Biochemist: The target is a flavin reductase family protein from Nocardioidaceae, with this sequence: MSGTGSLGDRFKAGFRRHAAGVAIVVGETPDGPVGTTVSSVASVSAEPPILSLSLARTGTTGARLVGCSALTVFVLAARQDGLAATFADRQTERFTAEQGWVRDERGLVLPGAVATFRGRPAHVIPAGSSWLVLLDVDEVVLGAPDAPLVHHDRAYWTPAPVPETRAQRPLRVVEG

The starting minibinder is: GELTPDERKALAINEAEVNDLSGYLNGLAGPNASPEKRAERKAYLERLLASYDDSEEDRDLRDLVERAIRKIEAQ

Computed backbone of the complex, before any changes:
């Protein structure tokens, strides 16, 4: 319930201009899998491998995830925008076979994700309306190369290269 | 004294979080689970409990989780 022009409103407006990658974070609870779409995943350290993400405290999804002993982060491809929308919307059934979820000995798998990180929540830090989660990563699976999904200004996008200018390398002329 | 707009917003957010968590915990701590399932649920709730700090604003949330753990232990 922020008023127009409050610091909170300006904060949200500023972050609508911030482009971010899109992932689904998943965990196993005693009652089955839980997951949600996040655009807050960041690399923190390569050695040891650590990533961060934020989980909202409202609703139950964040609480259910921070109780999990392990979390999996699926970095989404641009073609998975429908799945990102599904896991951002509390009203739509999740983890159906039609969504592409399969299960193996390591747990849930999402074919088509451009990268998958598995790990343990090492630190879970309350931060206002969210938890900041530091995940100690113990497995990385790279998917087939594909365009990543981007979130910006409340919409989903696929990136494109910055157009080449005179500052880019000259065209190589094919001889012969 | 009278609450500021920021204080009223914070109270409303906390109340919603408490209500959402209470609903989930009532289902999770339900009776008739096997001993193995009860142990799994307890370990899970202990991790959830550790995610809240000692702040006064999280006291109700910690109390809810602690009560759910005790309810499982009493089964």
């Amino acid at each position: 319930m922020s008023g127009t022009g409050s610091l909170g409103d300006r904060f949200k407006a500023g972050f609508r201009r911030h482009a971010a990658g899109v992932a689904i974070v998943v965990g196993e609870t005693p009652d089955g899998p839980v997951g949600t779409t996040v655009s807050s995943v960041a690399s923190v350290s390569a050695e040891p491998p650590i990533l961060s993400l934020s989980l909202a405290r409202t609703g139950t999804t964040g609480a259910r995830l921070v109780g999990c002993s392990a979390l999996t982060v699926f970095v989404l491809a641009a073609r998975q925008d429908g799945l990102a929308a599904t896991f951002a919307d509390r009203q739509t059934e999740r983890f159906t076979a039609e969504q592409g979820w399969v299960r193996d000995e390591r747990g849930l798998v999402l074919p088509g994700a451009v990268a998958t990180f598995r790990g343990r929540p090492a630190h879970v830090i309350p931060a206002g309306s969210s938890w900041l989660v530091l995940l100690d990563v113990d497995e990385v699976v790279l998917g087939a190369p594909d365009a990543p999904l981007v979130h910006h200004d409340r919409a989903y996008w696929t990136p494109a290269p910055v157009p080449e200018t005179r500052a880019q390398r000259p065209l190589r002329v094919v001889e012969g | 004294g009278e609450l500021t707009p920021d204080e009223r917003k914070a109270l409303a957010i906390n109340e919603a979080e408490v209500n959402d968590l209470s609903g989930y915990l009532n289902g999770l701590a339900g009776p008739n689970a096997s001993p193995e399932k009860r142990a799994e649920r307890k370990a899970y709730l202990e991790r959830l409990l550790a995610s809240y700090d000692d702040s006064e604003e999280d006291r109700d949330l910690r109390d809810l989780v602690e009560r759910a753990i005790r309810k499982i232990e009493a089964q």

Structural biologist: Every structure and binding effect here is inferred by computation, not observed.

Biochemist: Is E17Y/D20W/L48F a gain or a loss for predicted binding?

Structural biologist: A large predicted loss. In the starting binder, Glu17 forms a salt bridge with target Arg57, Asp20 hydrogen-bonds to the target's Gly59 backbone, and Leu48 rests on target Ala63. With three bulky aromatics there, no reliable pose emerges. Lost polar contacts and crowding could both contribute.

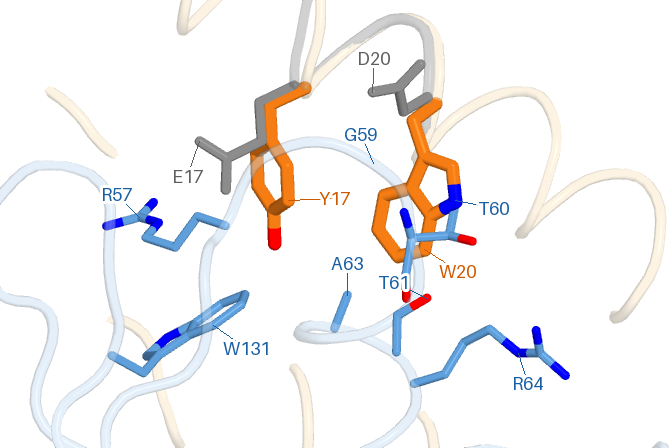
D20W and E17Y, overlaid on the earlier pose near target Arg57 and Gly59, with old side chains gray, new ones orange and target residues blue. Each close-up shows one of several predicted models, with close polar atoms joined by dashes; the text follows the consensus of the predictions, so the two can differ.

Biochemist: Does D20Q/S51F undermine what the starting design does well?

Structural biologist: Yes, predicted binding weakens. Binder Ser51 sits against target Val66, Val124 and Trp131, hydrogen-bonding to the last through its own backbone. Phenylalanine may fit poorly there, or the longer glutamine may miss target Gly59; the placement is too uncertain to tell.

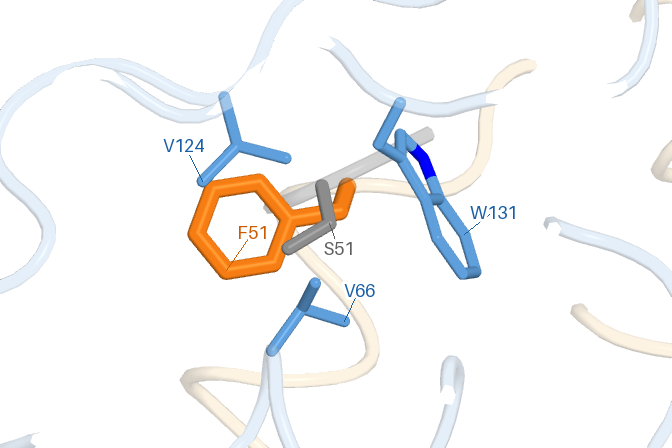
S51F beside target Val66, Val124 and Trp131.

Biochemist: True or false: E17M/D20A/K37L would outperform the best design so far.

Structural biologist: False, it is predicted to underperform, with no dependable pose. The new side chains cannot make the salt bridge to target Arg57, the hydrogen bond to target Gly59, or binder Lys37's bond to the target's Pro30 backbone. Removing all three may cost too much.

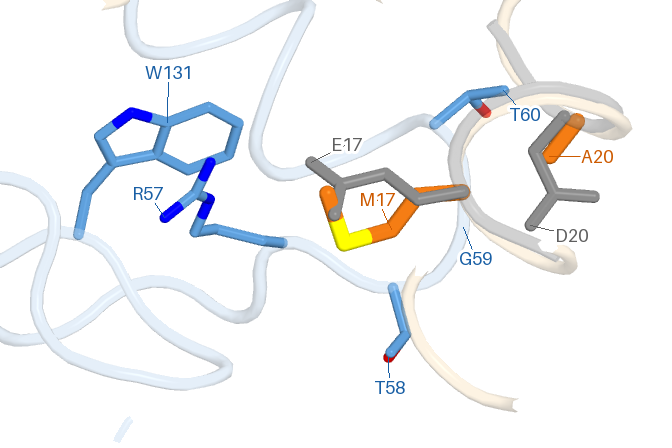
E17M and D20A near target Arg57, Thr58 and Gly59.

Biochemist: Is weaker binding predicted for L21I/S51F?

Structural biologist: Yes, much weaker binding is predicted, and the candidate cannot be placed with confidence. Binder Leu21 only grazes target Thr60 and Ala63, though a beta-branched replacement could disturb its helix. Phe51 now features in two losses, which is suggestive, but never appears alone.

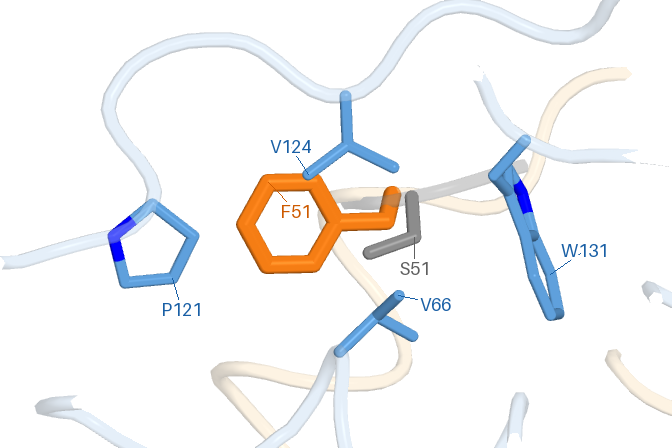
S51F among target Val66, Pro121, Val124 and Trp131.

Biochemist: Gain or loss for Y24W/R47S?

Structural biologist: A heavy loss in the prediction, leaving no trustworthy pose. Binder Tyr24 lies against target Thr60 and Arg64, while binder Arg47 hydrogen-bonds to the target's Gly67 backbone and touches its Ser69. Tryptophan may be too wide, and serine is probably too short.

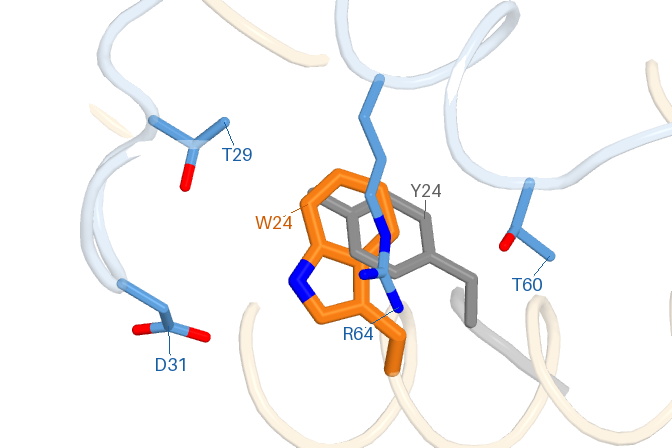
Y24W near target Thr60 and Arg64.

Biochemist: Does E17M/S51K undermine the best design so far?

Structural biologist: No, it is predicted to build on it, and we carry it forward. Binder Met17 gives up the salt bridge but lies along target Arg57 and Thr58. Binder Lys51 keeps serine's packing partners and trades the Trp131 hydrogen bond for one to the target's Val66 backbone, plausibly through its long reach and terminal amine. Either replacement could offset the packing lost between binder Arg47 and target Gly67, and binder Asp53 and target Pro126.

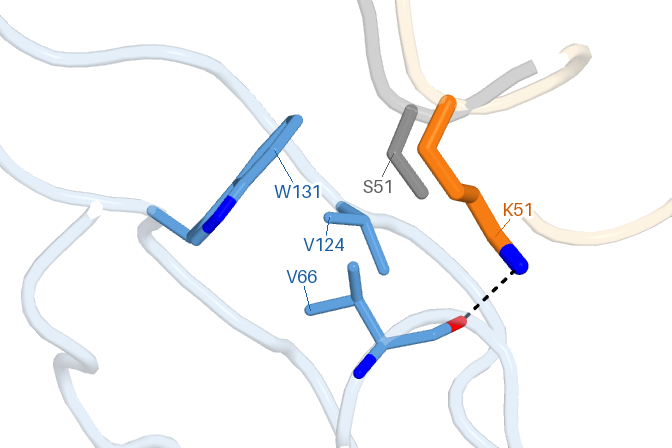
S51K against target Val66, Val124 and Trp131.

Biochemist: True or false: adding Y44H/K51R/E66R would outperform that design.

Structural biologist: True, by prediction, so all three stay. Binder His44 retains tyrosine's hydrogen bond to the target's Arg64 backbone, though it stops touching target Thr29 and Cys68. Binder Arg51 bonds to the backbones of both target Val66 and Pro121, as its branched tip allows. Binder position 66 has no steady contact before or after. The packing just lost returns, and binder Lys37 settles against target Pro30, but the credit cannot be divided.

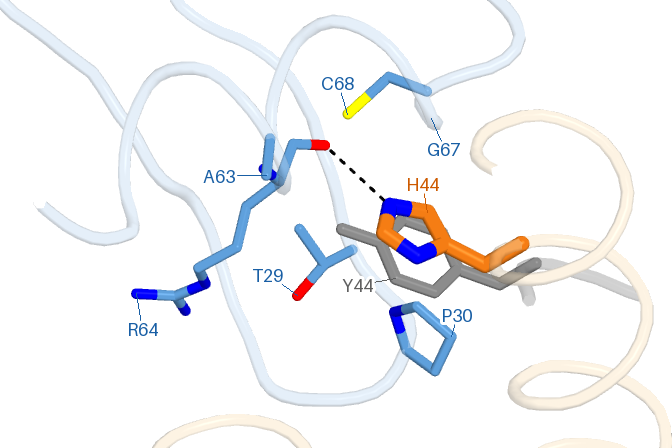
Y44H beside target Pro30, Arg64 and Gly67.

Biochemist: Is H44Q/R51I/L61F expected to bind less well?

Structural biologist: Yes, it is predicted to do far worse, with no credible pose. Isoleucine cannot supply binder Arg51's side-chain hydrogen bonds, and glutamine lacks the ring that binder His44 sets against target Pro30, Arg64 and Gly67. Binder Leu61 merely brushes target Arg57, so its role is unclear.

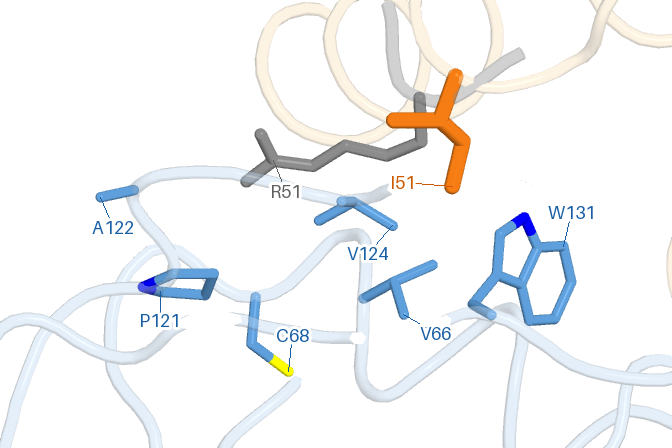
R51I near target Val66, Pro121 and Val124.

Biochemist: Is R47Y/D53N a gain or a loss?

Structural biologist: Seemingly a loss, going by the model. Binder Tyr47 still lies against target Gly67 and Ser69 but lacks arginine's hydrogen bond to the Gly67 backbone. Binder Asn53 touches target Pro126 as aspartate does. The missing bond may explain the drop, although binder Arg51 gains a backbone bond to target Trp131.

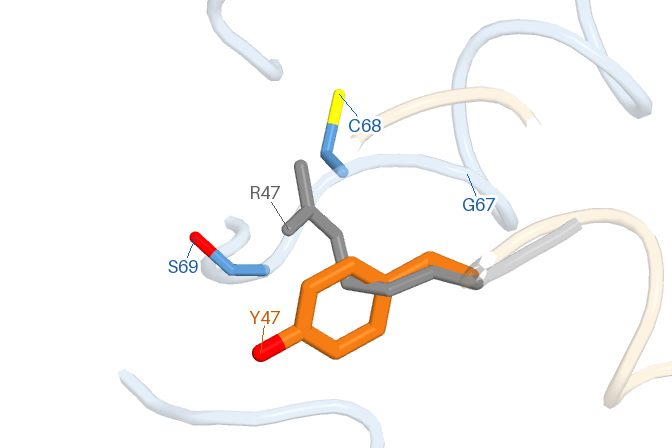
R47Y alongside target Gly67, Cys68 and Ser69.

Biochemist: Does I13L/R51W undermine the best design so far?

Structural biologist: No, predicted binding improves, and both replacements are kept. Binder Leu13 rests on target Ser129, which isoleucine only skims. Binder Trp51 keeps the hydrogen bond to target Val66, loses the one to Pro121, and spreads over the target strand from Pro121 to Val124. It leaves target Trp131, which binder Leu48 now contacts, and binder Asp53 leaves target Pro126. A broad ring with an NH donor plausibly suits this patch, though Leu13 may contribute too.

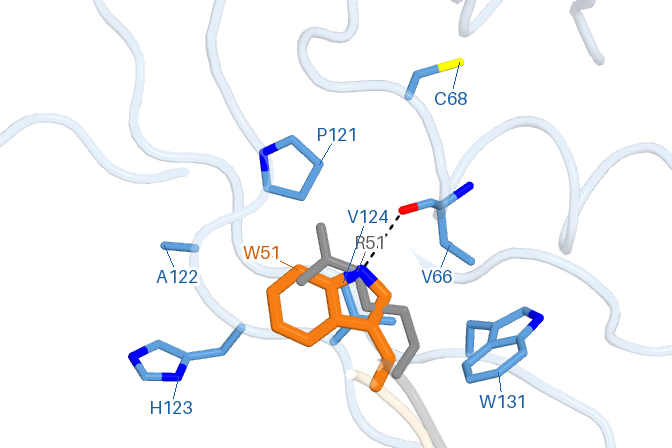
R51W against target Val66 and the strand from Pro121 to Val124.

Biochemist: True or false: M17D/Y24T would outperform this new design.

Structural biologist: False, it is predicted to fall far short, without a convincing pose. Aspartate could in principle pair with target Arg57, but is shorter than binder Met17, which also covers target Thr58. Threonine probably cannot replace binder Tyr24's ring against target Thr60 and Arg64.

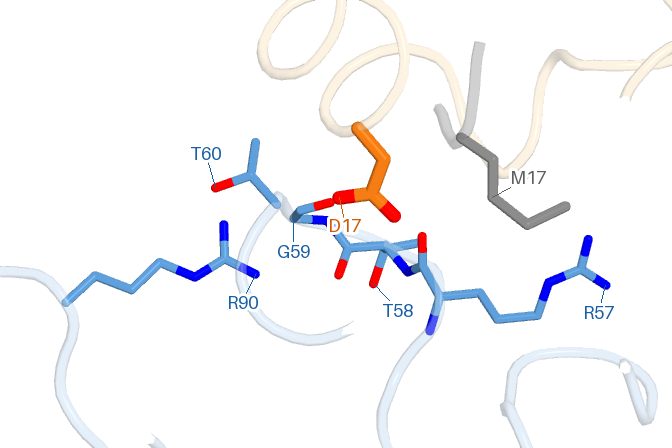
M17D, overlaid on the earlier pose near target Arg57 and Thr58.

Biochemist: Would weaker binding be expected from H44F/W51S?

Structural biologist: Yes, weaker binding is predicted. Binder Phe44 packs in much the same place as histidine but makes no hydrogen bond to the target's Arg64 backbone. Binder Ser51 recovers its original contacts with target Trp131, yet loses the Val66 bond and the cover over target Pro121 to His123. Smaller contacts shift both ways, so the lost bonds and strand coverage seem the likeliest causes.

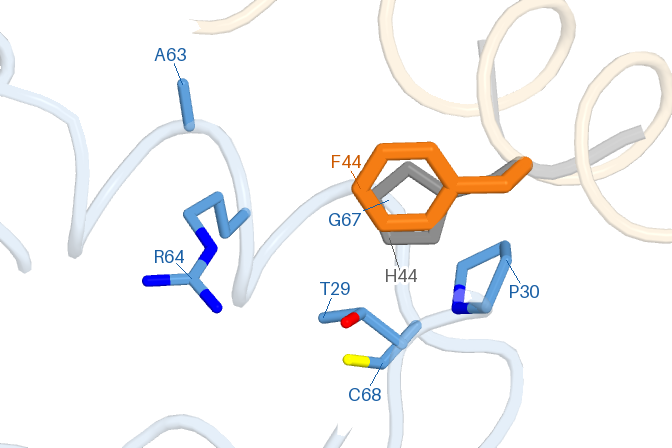
H44F beside target Thr29, Pro30, Arg64 and Gly67.

Biochemist: Gain or loss for L13F/L48F/W51Q?

Structural biologist: A steep computed loss, with the pose left uncertain. Phenylalanines may crowd the spots where binder Leu13 meets target Ser129 and binder Leu48 meets target Ala63 and Trp131. Glutamine can donate a hydrogen bond but lacks binder Trp51's broad face.

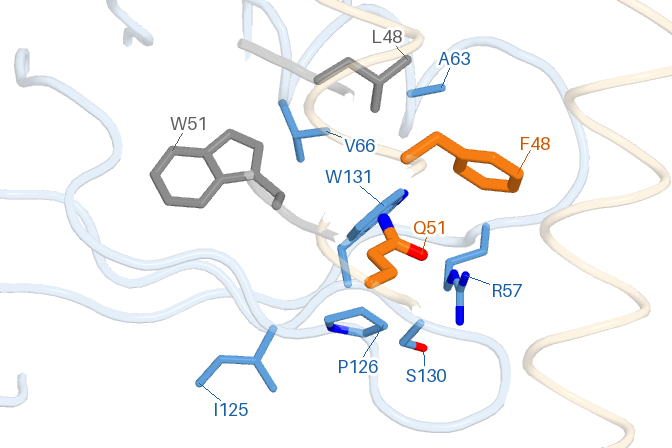
W51Q and L48F, overlaid on the earlier pose near target Ala63, Val66 and Trp131.

Biochemist: Does W51T/D58Y undermine the best design so far?

Structural biologist: Yes, severely, according to the prediction, and no pose is well supported. Threonine is probably too small to cover the target strand, while tyrosine cannot form the salt bridge between binder Asp58, on the third helix, and target Arg57.

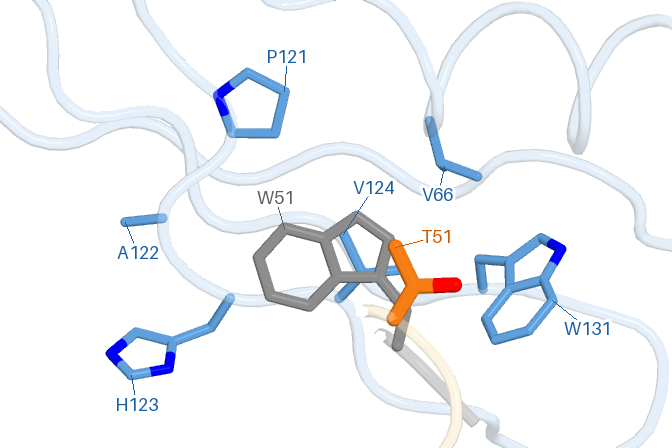
W51T near target Val66, Pro121, His123 and Val124.

Biochemist: True or false: Y24D/R47F would outperform the best design so far.

Structural biologist: False, it is expected to do far worse, with no clear placement. Aspartate removes binder Tyr24's ring, apparently without compensation from nearby target Arg64, and phenylalanine cannot make binder Arg47's bond to target Gly67. Both positions have figured in earlier losses, always alongside another replacement.

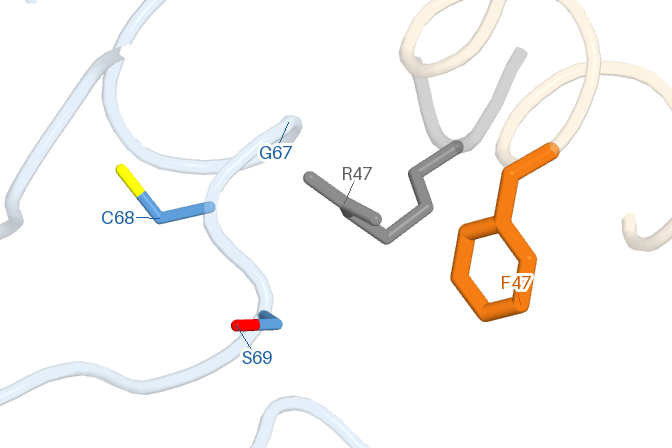
R47F, overlaid on the earlier pose beside target Gly67, Cys68 and Ser69.

Biochemist: Is A16P/Y52M predicted to bind less well?

Structural biologist: Yes, much poorer binding is expected. Binder Ala16 hardly reaches target Thr58, and binder Tyr52, in a loop, leans on target Trp131; neither replacement holds a steady contact. The pose shifts, separating binder Leu13, Met17 and Leu48 from target Ser129, Thr58 and Trp131, respectively. Proline may distort the first helix, and methionine may be a poor substitute for the ring.

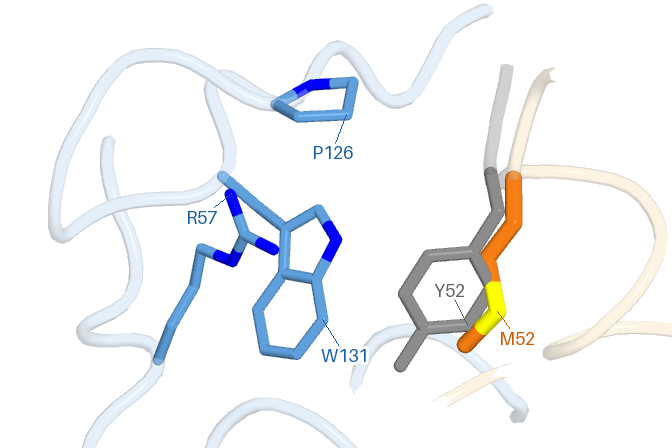
Y52M near target Arg57, Pro126 and Trp131.

Biochemist: Which design comes out best overall?

Structural biologist: The one carrying I13L/E17M/Y44H/S51W/E66R relative to the start. It is predicted to bind far better, with a confidently modelled interface: GELTPDERKALALNEAMVNDLSGYLNGLAGPNASPEKRAERKAHLERLLAWYDDSEEDRDLRDLVRRAIRKIEAQ

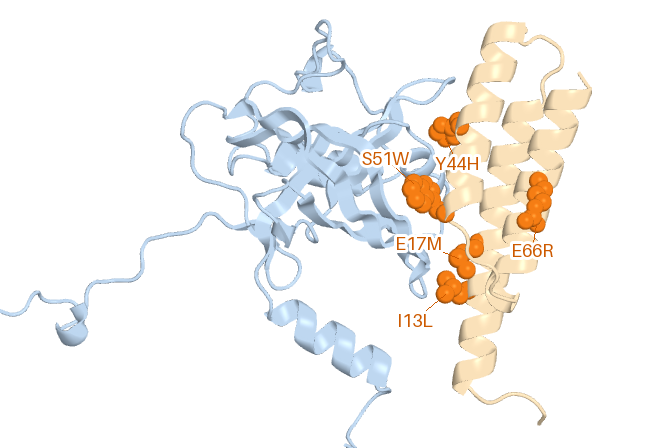
The final complex, with the target pale blue, the binder pale orange and side chains that differ from the start as orange spheres.

Biochemist: What does this target want from a binder?

Structural biologist: The predictions favor side chains that pack against its surface while hydrogen-bonding to its exposed backbone. On the binder's second helix, that means a long or broad donor at position 51, preferably tryptophan, for target Val66 and the neighboring strand; a hydrogen-bonding ring at 44 for target Arg64; and arginine at 47 for target Gly67. Binder Lys37, Glu40 and Arg41 gather around target Pro30, with Arg41 also pairing with target Asp31.

On the first helix, they favor Leu13 and Met17 for packing, Asp20 for the target's Gly59 backbone, and Tyr24 against target Thr60 and Arg64. Binder Leu48 and Tyr52 cover target Trp131, and binder Asp58 supplies the charge for target Arg57.

They argue against side chains that cannot hydrogen-bond at binder positions 44, 47 and 51, shrinking Trp51, replacing Asp20 or Tyr24, phenylalanine at 48, and proline within the first helix. Every candidate combines replacements, so each individual preference remains an inference.